# Designing a minibinder for a catechol 2,3-dioxygenase-like enzyme

The target is a catechol 2,3-dioxygenase-like enzyme of the lactoylglutathione lyase family, from Pseudomonadota.

Target sequence: MKSPISDLGTVCQLAYCPRDFDAAIRFWTETMGVGPFFRRGPLHFPGMLYRGEPTDVSFSVAIAYWGHIQIELTQAHNDAPSIYRDWHEQGLDGLNHVCIVVEDIHAARALCVERGHSIEQELYYEGGGAIYVDAGGGPGTLTEMVQLSPEQKERFASYQATARNWDGSQPVRDL

Starting binder, 67 residues: MSKEEENKKKFKEARELAEKKLARLKEKGASPGEIEVNELVASKLIAKAKRGGDFELYEQIVEMLTS

Predicted structure:
């Protein structure tokens, strides 16, 4: 058996693309007690490719920690091609993708291409990058692989530390 | 200078910057995968800017290729 994607890492994020962003925030913070959410956006990355073509997608992300698992909520702001638009066009809500951290995004990409998996979306930056891979498992199995920059590692560690003693106040923190 | 002439100059300059970045990556021993991805992203962004004549996108491409 060739090396499967699970050899690259373990799931560290559950990512959602809710139709009602505010309702999702309330569910996670009030019903599940997961927070606070750190929100960034609107974001636009000229180098982001959707199925090999540049996209003008604009979106915001909000991240909170449930122990060591990251909960990510994404809200698209335009109709440009993206995995978020695909999700909504299919009439779906809920879990959009999972994420694993990899040491070398370029090696991870090459492995996925060699296996014949589809690279649905990708972005590269100093010290890292992310790919979103469709390996054929259907809705909710899209897998993000990310190489974190040093800045991302520090920022996410801070988010996780804040979550450990969170008292419910300021459930959304804009960055 | 006409808009058409300006776009041709920008396109030529962007292709030259992309070739220089790829040469730097090769000299630094970048993996085949990293070289492939950098070439893919650069070529796709340049083609998009050429089709649209988008000055702001051109400036973003230059910044990316020279960073």
């Amino acid at each position: 058996m060739k090396s499967p994607i699970s050899d690259l890492g373990t799931v560290c994020q559950l990512a959602y693309c809710p139709r009602d962003f505010d309702a999702a925030i309330r569910f996670w913070t009030e019903t599940m007690g997961v927070g606070p959410f750190f929100r960034r956006g609107p974001l636009h990355f000229p180098g982001m490719l959707y199925r090999g073509e540049p996209t003008d997608v604009s979106f915001s992300v909000a991240i909170a920690y449930w122990g060591h698992i990251q909960i990510e909520l994404t809200q698209a702001h335009n109709d440009a091609p993206s995995i978020y638009r695909d999700w909504h066009e299919q009439g779906l809500d809920g879990l959009n993708h999972v994420c694993i951290v990899v040491e070398d995004i370029h090696a991870a990409r090459a492995l996925c291409v060699e296996r014949g998996h589809s690279i649905e979306q990708e972005l590269y930056y100093e010290g890292g990058g992310a790919i979103y891979v469709d390996a054929g498992g259907g809705p909710g199995t899209l897998t993000e692989m990310v190489q974190l920059s040093p800045e991302q590692k520090e920022r996410f560690a801070s988010y996780q530390a804040t979550a450990r003693n969170w008292d419910g106040s300021q459930p959304v923190r804009d960055l | 200078m006409s808009k058409e002439e300006e776009n041709k100059k920008k396109f030529k300059e962007a292709r030259e910057l992309a070739e220089k970045k790829l040469a730097r990556l090769k000299e630094k021993g970048a993996s085949p995968g990293e070289i492939e991805v950098n070439e893919l992203v650069a070529s796709k962004l340049i083609a998009k800017a050429k089709r649209g004549g988008d000055f702001e996108l051109y400036e973003q491409i230059v910044e990316m290729l020279t960073s």

The target's site combines a loop region running from P46 to D56, a helix carrying H106 and R109, and a strand carrying Y124. The binder meets it mainly with helix 2. All structures and binding effects here are computed, not measured.

Each round mutates the parent, meaning the best binder so far, and is judged against it.

## Round 1: L40→E

Is L40→E expected to enhance or reduce affinity?

Prediction: Reduce it greatly. The binder's L40, on helix 2, packs against target L49, but with glutamate no reliable complex emerges. A charged group is probably a poor partner for that hydrophobic side chain.

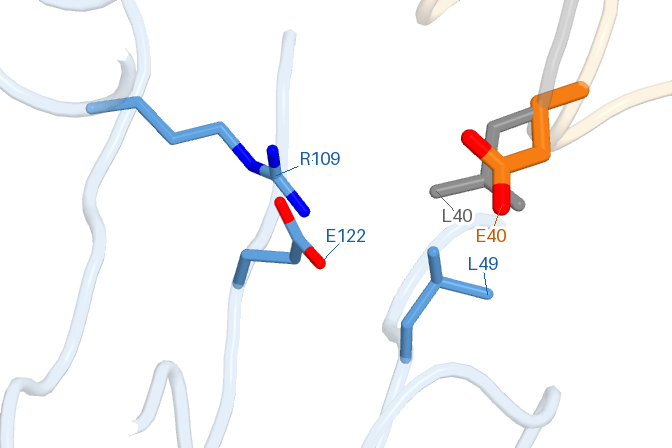
L40→E near target L49, R109 and E122, with the old side chain gray, the new one orange and target residues blue. In every panel, a dashed line is a polar contact in that particular model; the description keeps to bonds found in a majority of the models.

## Round 2: A23→E

Does A23→E weaken the interaction?

Prediction: No, it is essentially unaffected. Neither side chain at this helix 1 position keeps contact with the target, which may be why the charge is tolerated. The parent stays.

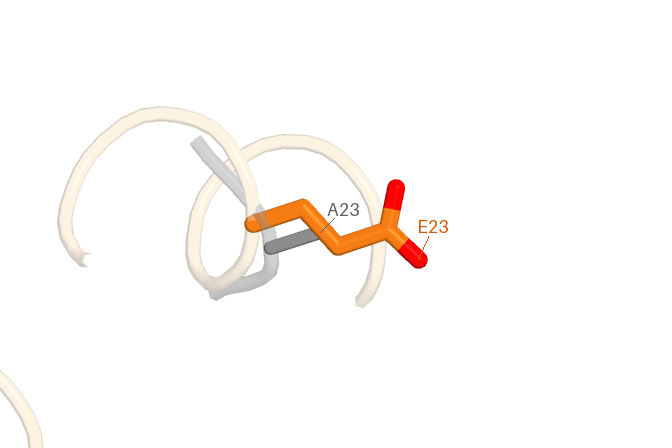
A23→E, with no target residue close enough to draw.

## Round 3: K48→R

Does K48→R make this a weaker binder?

Prediction: Yes, weaker. Like lysine, arginine at this helix 2 position packs against target P54 and forms a salt bridge with D56. Elsewhere, binder V41 gains target G47 while binder V37 loses H106. The bulkier charged tip may shift how the helix sits.

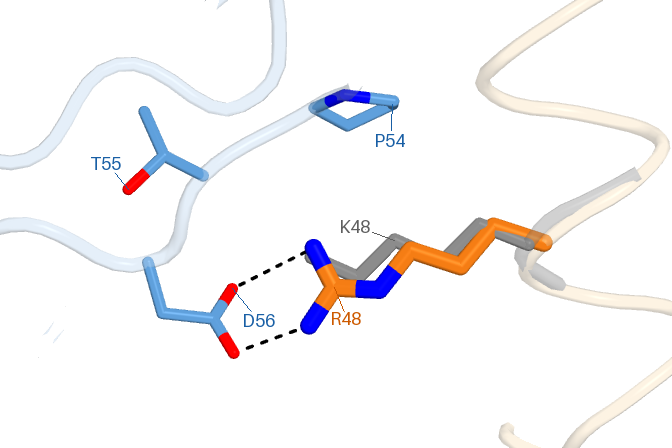
K48→R beside target P54, T55 and D56.

## Round 4: A42→F

What happens to binding with A42→F?

Prediction: It improves greatly. Neither residue at this helix 2 position holds a target contact, but binder V41 now reaches target Y124, and binder L45 reaches G47. The ring may fill space within the binder and settle the helix. This variant becomes the parent.

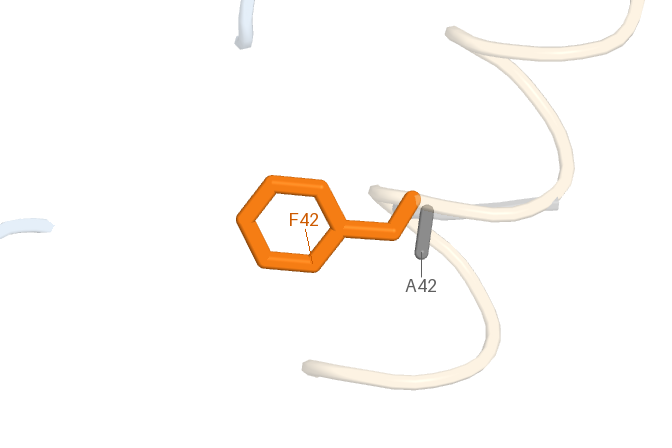
A42→F, with no target residue within drawing range.

## Round 5: L40→Y/K48→E

Is the L40→Y/K48→E version a better binder than the parent?

Prediction: No, it is far poorer. Y40 still lies against target L49 and E48 against P54, but the salt bridge to D56 disappears. Binder V37 loses target R109, and binder K44 trades its packing on E53 and P54 for G52. Glutamate could repel D56, though this round cannot separate the mutations.

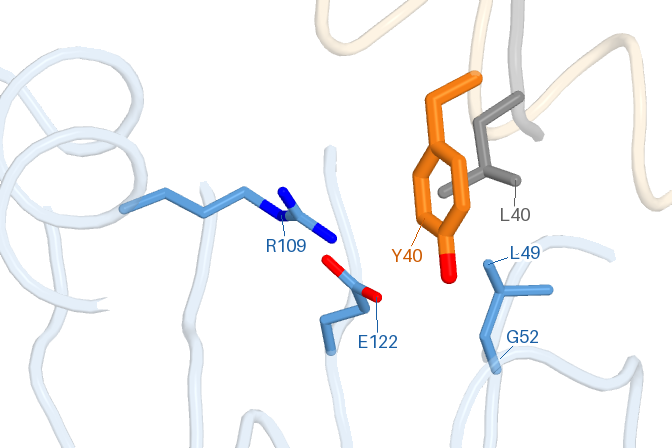
The L40→Y mutation near target L49, G52, R109 and E122.

## Round 6: A47→K/K48→F

Is the effect of A47→K/K48→F on affinity positive, negative or null?

Prediction: Strongly negative. The model cannot place this variant with confidence. Phenylalanine cannot replace K48's salt bridge to target D56, while lysine adds charge at a helix 2 position that had no stable target contact. Either could contribute.

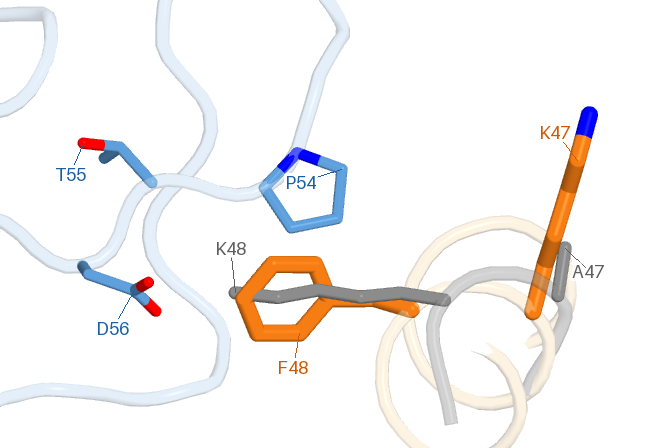
A47→K/K48→F beside target P54, T55 and D56.

## Round 7: E34→P

Should we expect E34→P to raise or lower affinity?

Prediction: Lower it sharply. The binder's E34, early in helix 2, rests against target H106, and the proline variant finds no dependable binding position. Proline may remove that packing or distort the helix.

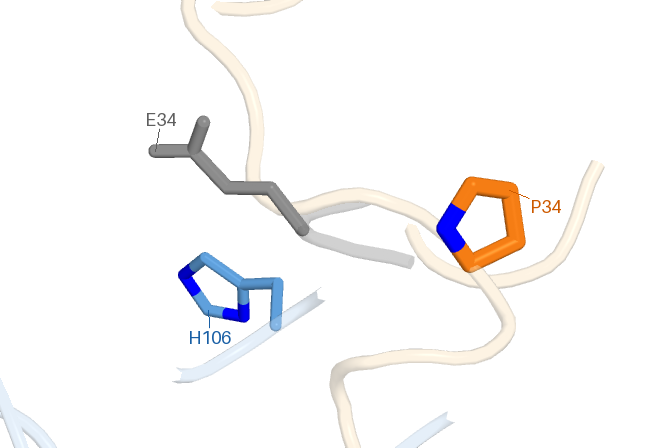
E34→P near target H106, with the variant laid onto the parent's pose.

## Round 8: L57→K

Does L57→K loosen the interaction?

Prediction: Yes, considerably. The binder's L57, on helix 3, only grazes target P46. Lysine forms a salt bridge with target D56, but binder V37 loses H106 and binder V41 loses Y124. The new charge pair apparently does not repay the lost packing.

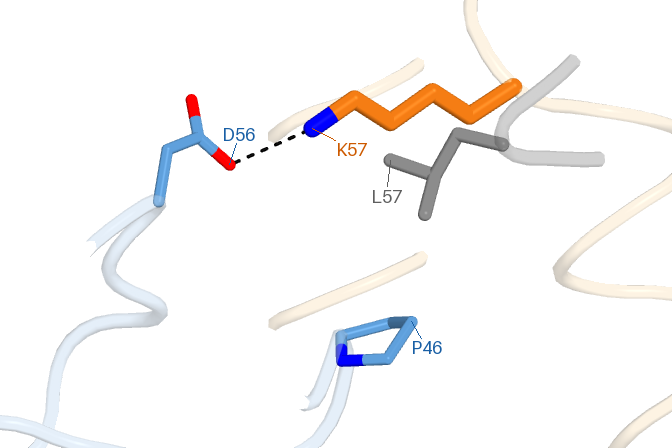
L57→K with target P46 and D56.

## Round 9: Q60→N

Does Q60→N leave us with a weaker binder?

Prediction: Yes, much weaker. Both amides at this helix 3 position pack against target P46, but binder V41 loses Y124. Asparagine's shorter reach might alter the fit, though the contacts only partly explain so large a drop.

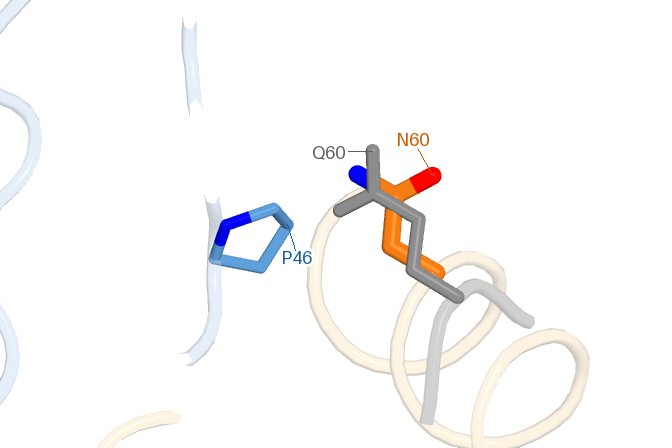
Q60→N beside target P46.

## Round 10: E34→H/V37→F

What happens if we go with E34→H/V37→F?

Prediction: Binding gets far weaker. In the parent, both helix 2 residues meet target H106, and V37 also touches R109 and Y124. The variant yields no trustworthy complex. Rings may crowd this patch, but neither mutation is tested alone.

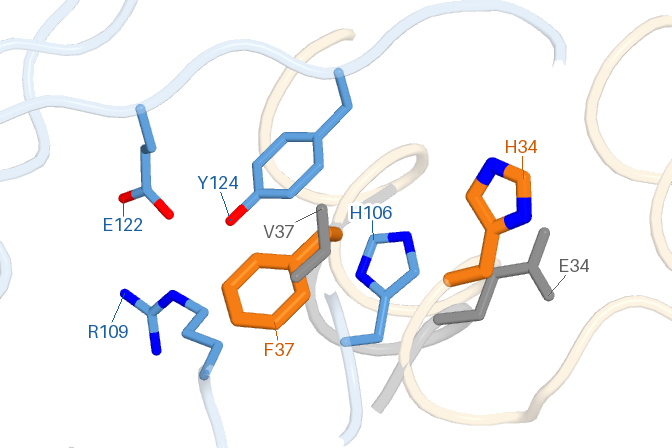
E34→H/V37→F near target H106, R109, E122 and Y124.

## Round 11: S43→T

Does the S43→T version bind better than the parent?

Prediction: Yes, it is the better binder. Neither side chain at this helix 2 position keeps a target contact, so the contacts do not explain the gain. The added methyl group may help the binder's own packing. T43 joins F42 in the new parent.

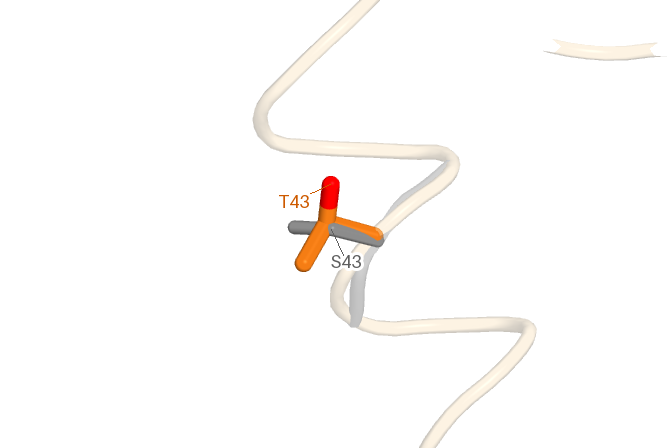
S43→T, with no target residue near enough to show.

## Round 12: L40→Y

On its own, is the effect of L40→Y positive, negative or null?

Prediction: Strongly negative. Tyrosine keeps leucine's contact with target L49, but binder V41 loses L49 and binder K44 stops packing against E53. In this parent, the larger ring seems to displace its neighbours without gaining anything.

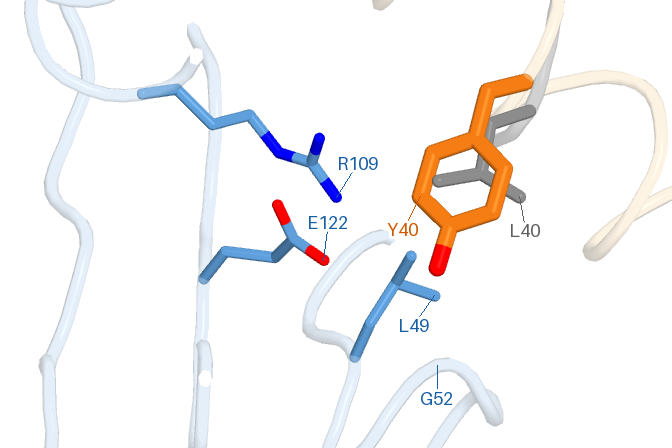
L40→Y among target L49, G52, R109 and E122.

## Round 13: Q60→F

Is Q60→F expected to enhance or reduce affinity?

Prediction: Reduce it. Binder Q60 now only brushes target P46, and phenylalanine packs against it more fully. However, binder L45 loses P46 and binder V41 loses L49, so the ring may gain its contact at helix 2's expense.

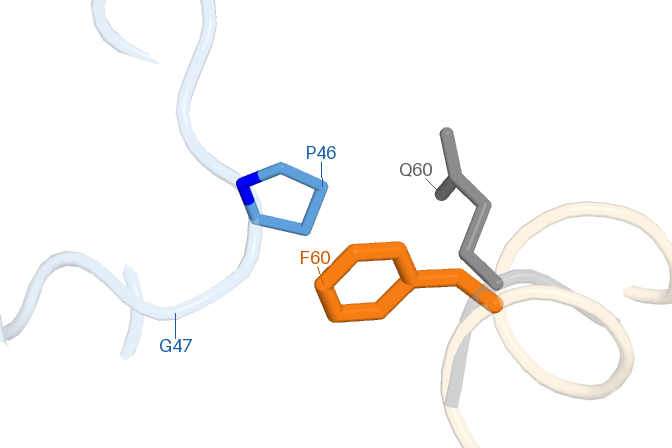
Q60→F beside target P46 and G47.

## Round 14: S31→R/G33→F

Does S31→R/G33→F weaken the interaction?

Prediction: Yes, severely. Binder S31, in a loop, and G33, at the start of helix 2, both skim target H106. With the large replacements, the complex cannot be modelled confidently. Crowding is plausible, but neither mutation can be singled out.

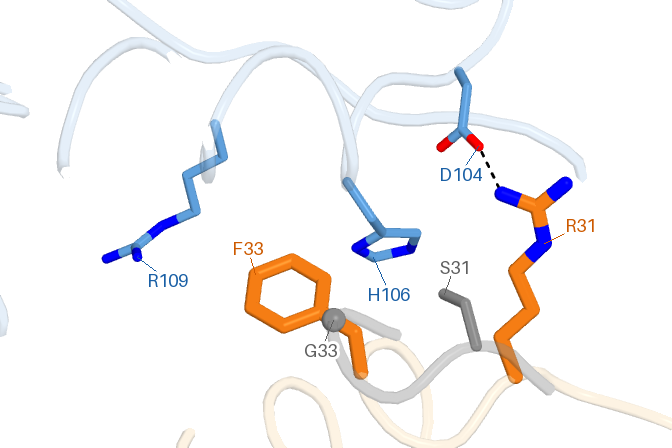
S31→R/G33→F near target D104, H106 and R109.

## Round 15: K10→L

Does K10→L make the binder weaker?

Prediction: No, binding is about the same. Neither lysine nor leucine at this helix 1 position has a lasting target contact, so the charge seems unimportant to the interface. The parent keeps K10.

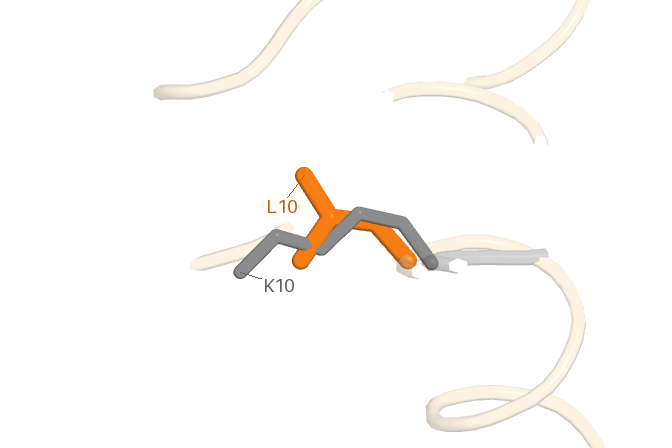
K10→L, with no target residue close enough to draw.

## Round 16: A18→L/L40→Y

What happens to binding with A18→L/L40→Y?

Prediction: It improves. Y40 packs against target L49 and now also hydrogen-bonds to E122. That apparently outweighs the packing lost by binder V41 on target L49, K44 on E53 and L45 on P46.

Position 18, on helix 1, holds no target contact before or after. Yet A18→L is the only difference from round 12, so leucine may adjust the binder's internal packing in a way that lets tyrosine's hydroxyl reach E122. A18→L is never tested without Y40. Both mutations carry forward.

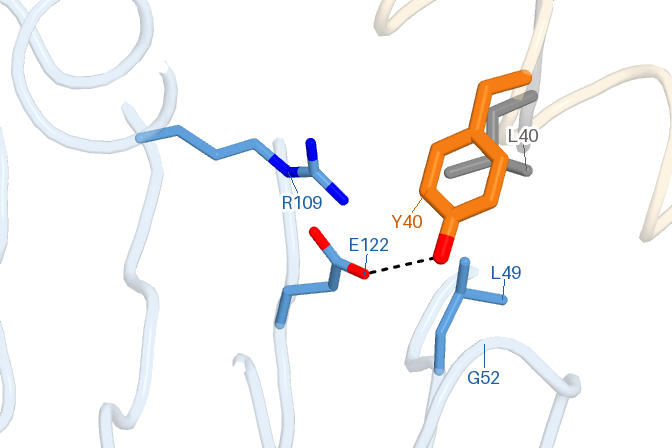
The L40→Y mutation with target L49, G52, R109 and E122.

## Round 17: V41→K/R51→N

Is the V41→K/R51→N version a better binder than the parent?

Prediction: No, it is far poorer. On helix 2 of the parent, V41 packs against target Y124 and R51 lightly touches E53. The variant has no convincing bound arrangement. Burying lysine or removing a positive charge near E53 could each be costly.

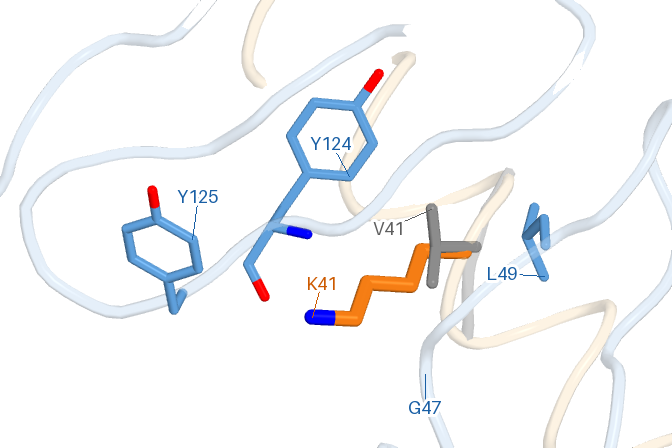
V41→K near target G47, L49, Y124 and Y125, with the variant laid onto the parent's pose.

## What this target wants from a binder

The best design comes from round 16 and carries A18→L/L40→Y/A42→F/S43→T. It is predicted to bind far better than the starting design, with a confidently modelled interface.

Final sequence: MSKEEENKKKFKEARELLEKKLARLKEKGASPGEIEVNEYVFTKLIAKAKRGGDFELYEQIVEMLTS

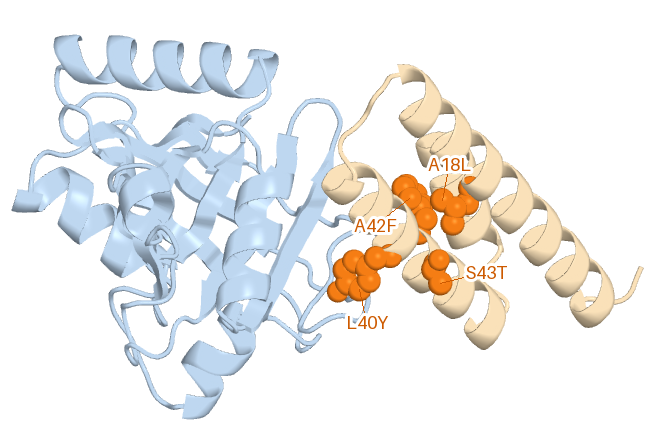
The final complex, with the target pale blue, the binder pale orange and side chains that differ from the start as orange spheres.

The predictions favor a helix 2 with compact hydrophobic residues in the middle of its binding face: V37 against target H106 and Y124, V41 against Y124, and L45 against G47 and P54. At one end, binder E34 rests on target H106. At the other, binder K44 and K48 pair with the acidic E53 and D56, and lysine is preferred to arginine at 48. On helix 3, binder Q60 suits target P46 better than asparagine or phenylalanine does.

They also favor F42 and T43, which make no steady target contact themselves. Tyrosine at binder position 40, packing on target L49 and bonding to E122, is favored only alongside L18.

The predictions argue against glutamate at binder position 40, proline at 34 and lysine at 57. With less certainty, because these mutations came in pairs, they discourage bulky residues near target H106, lysine at binder position 41 and removing the positive charge at 48. A new contact is worth judging by what it costs the rest of the interface.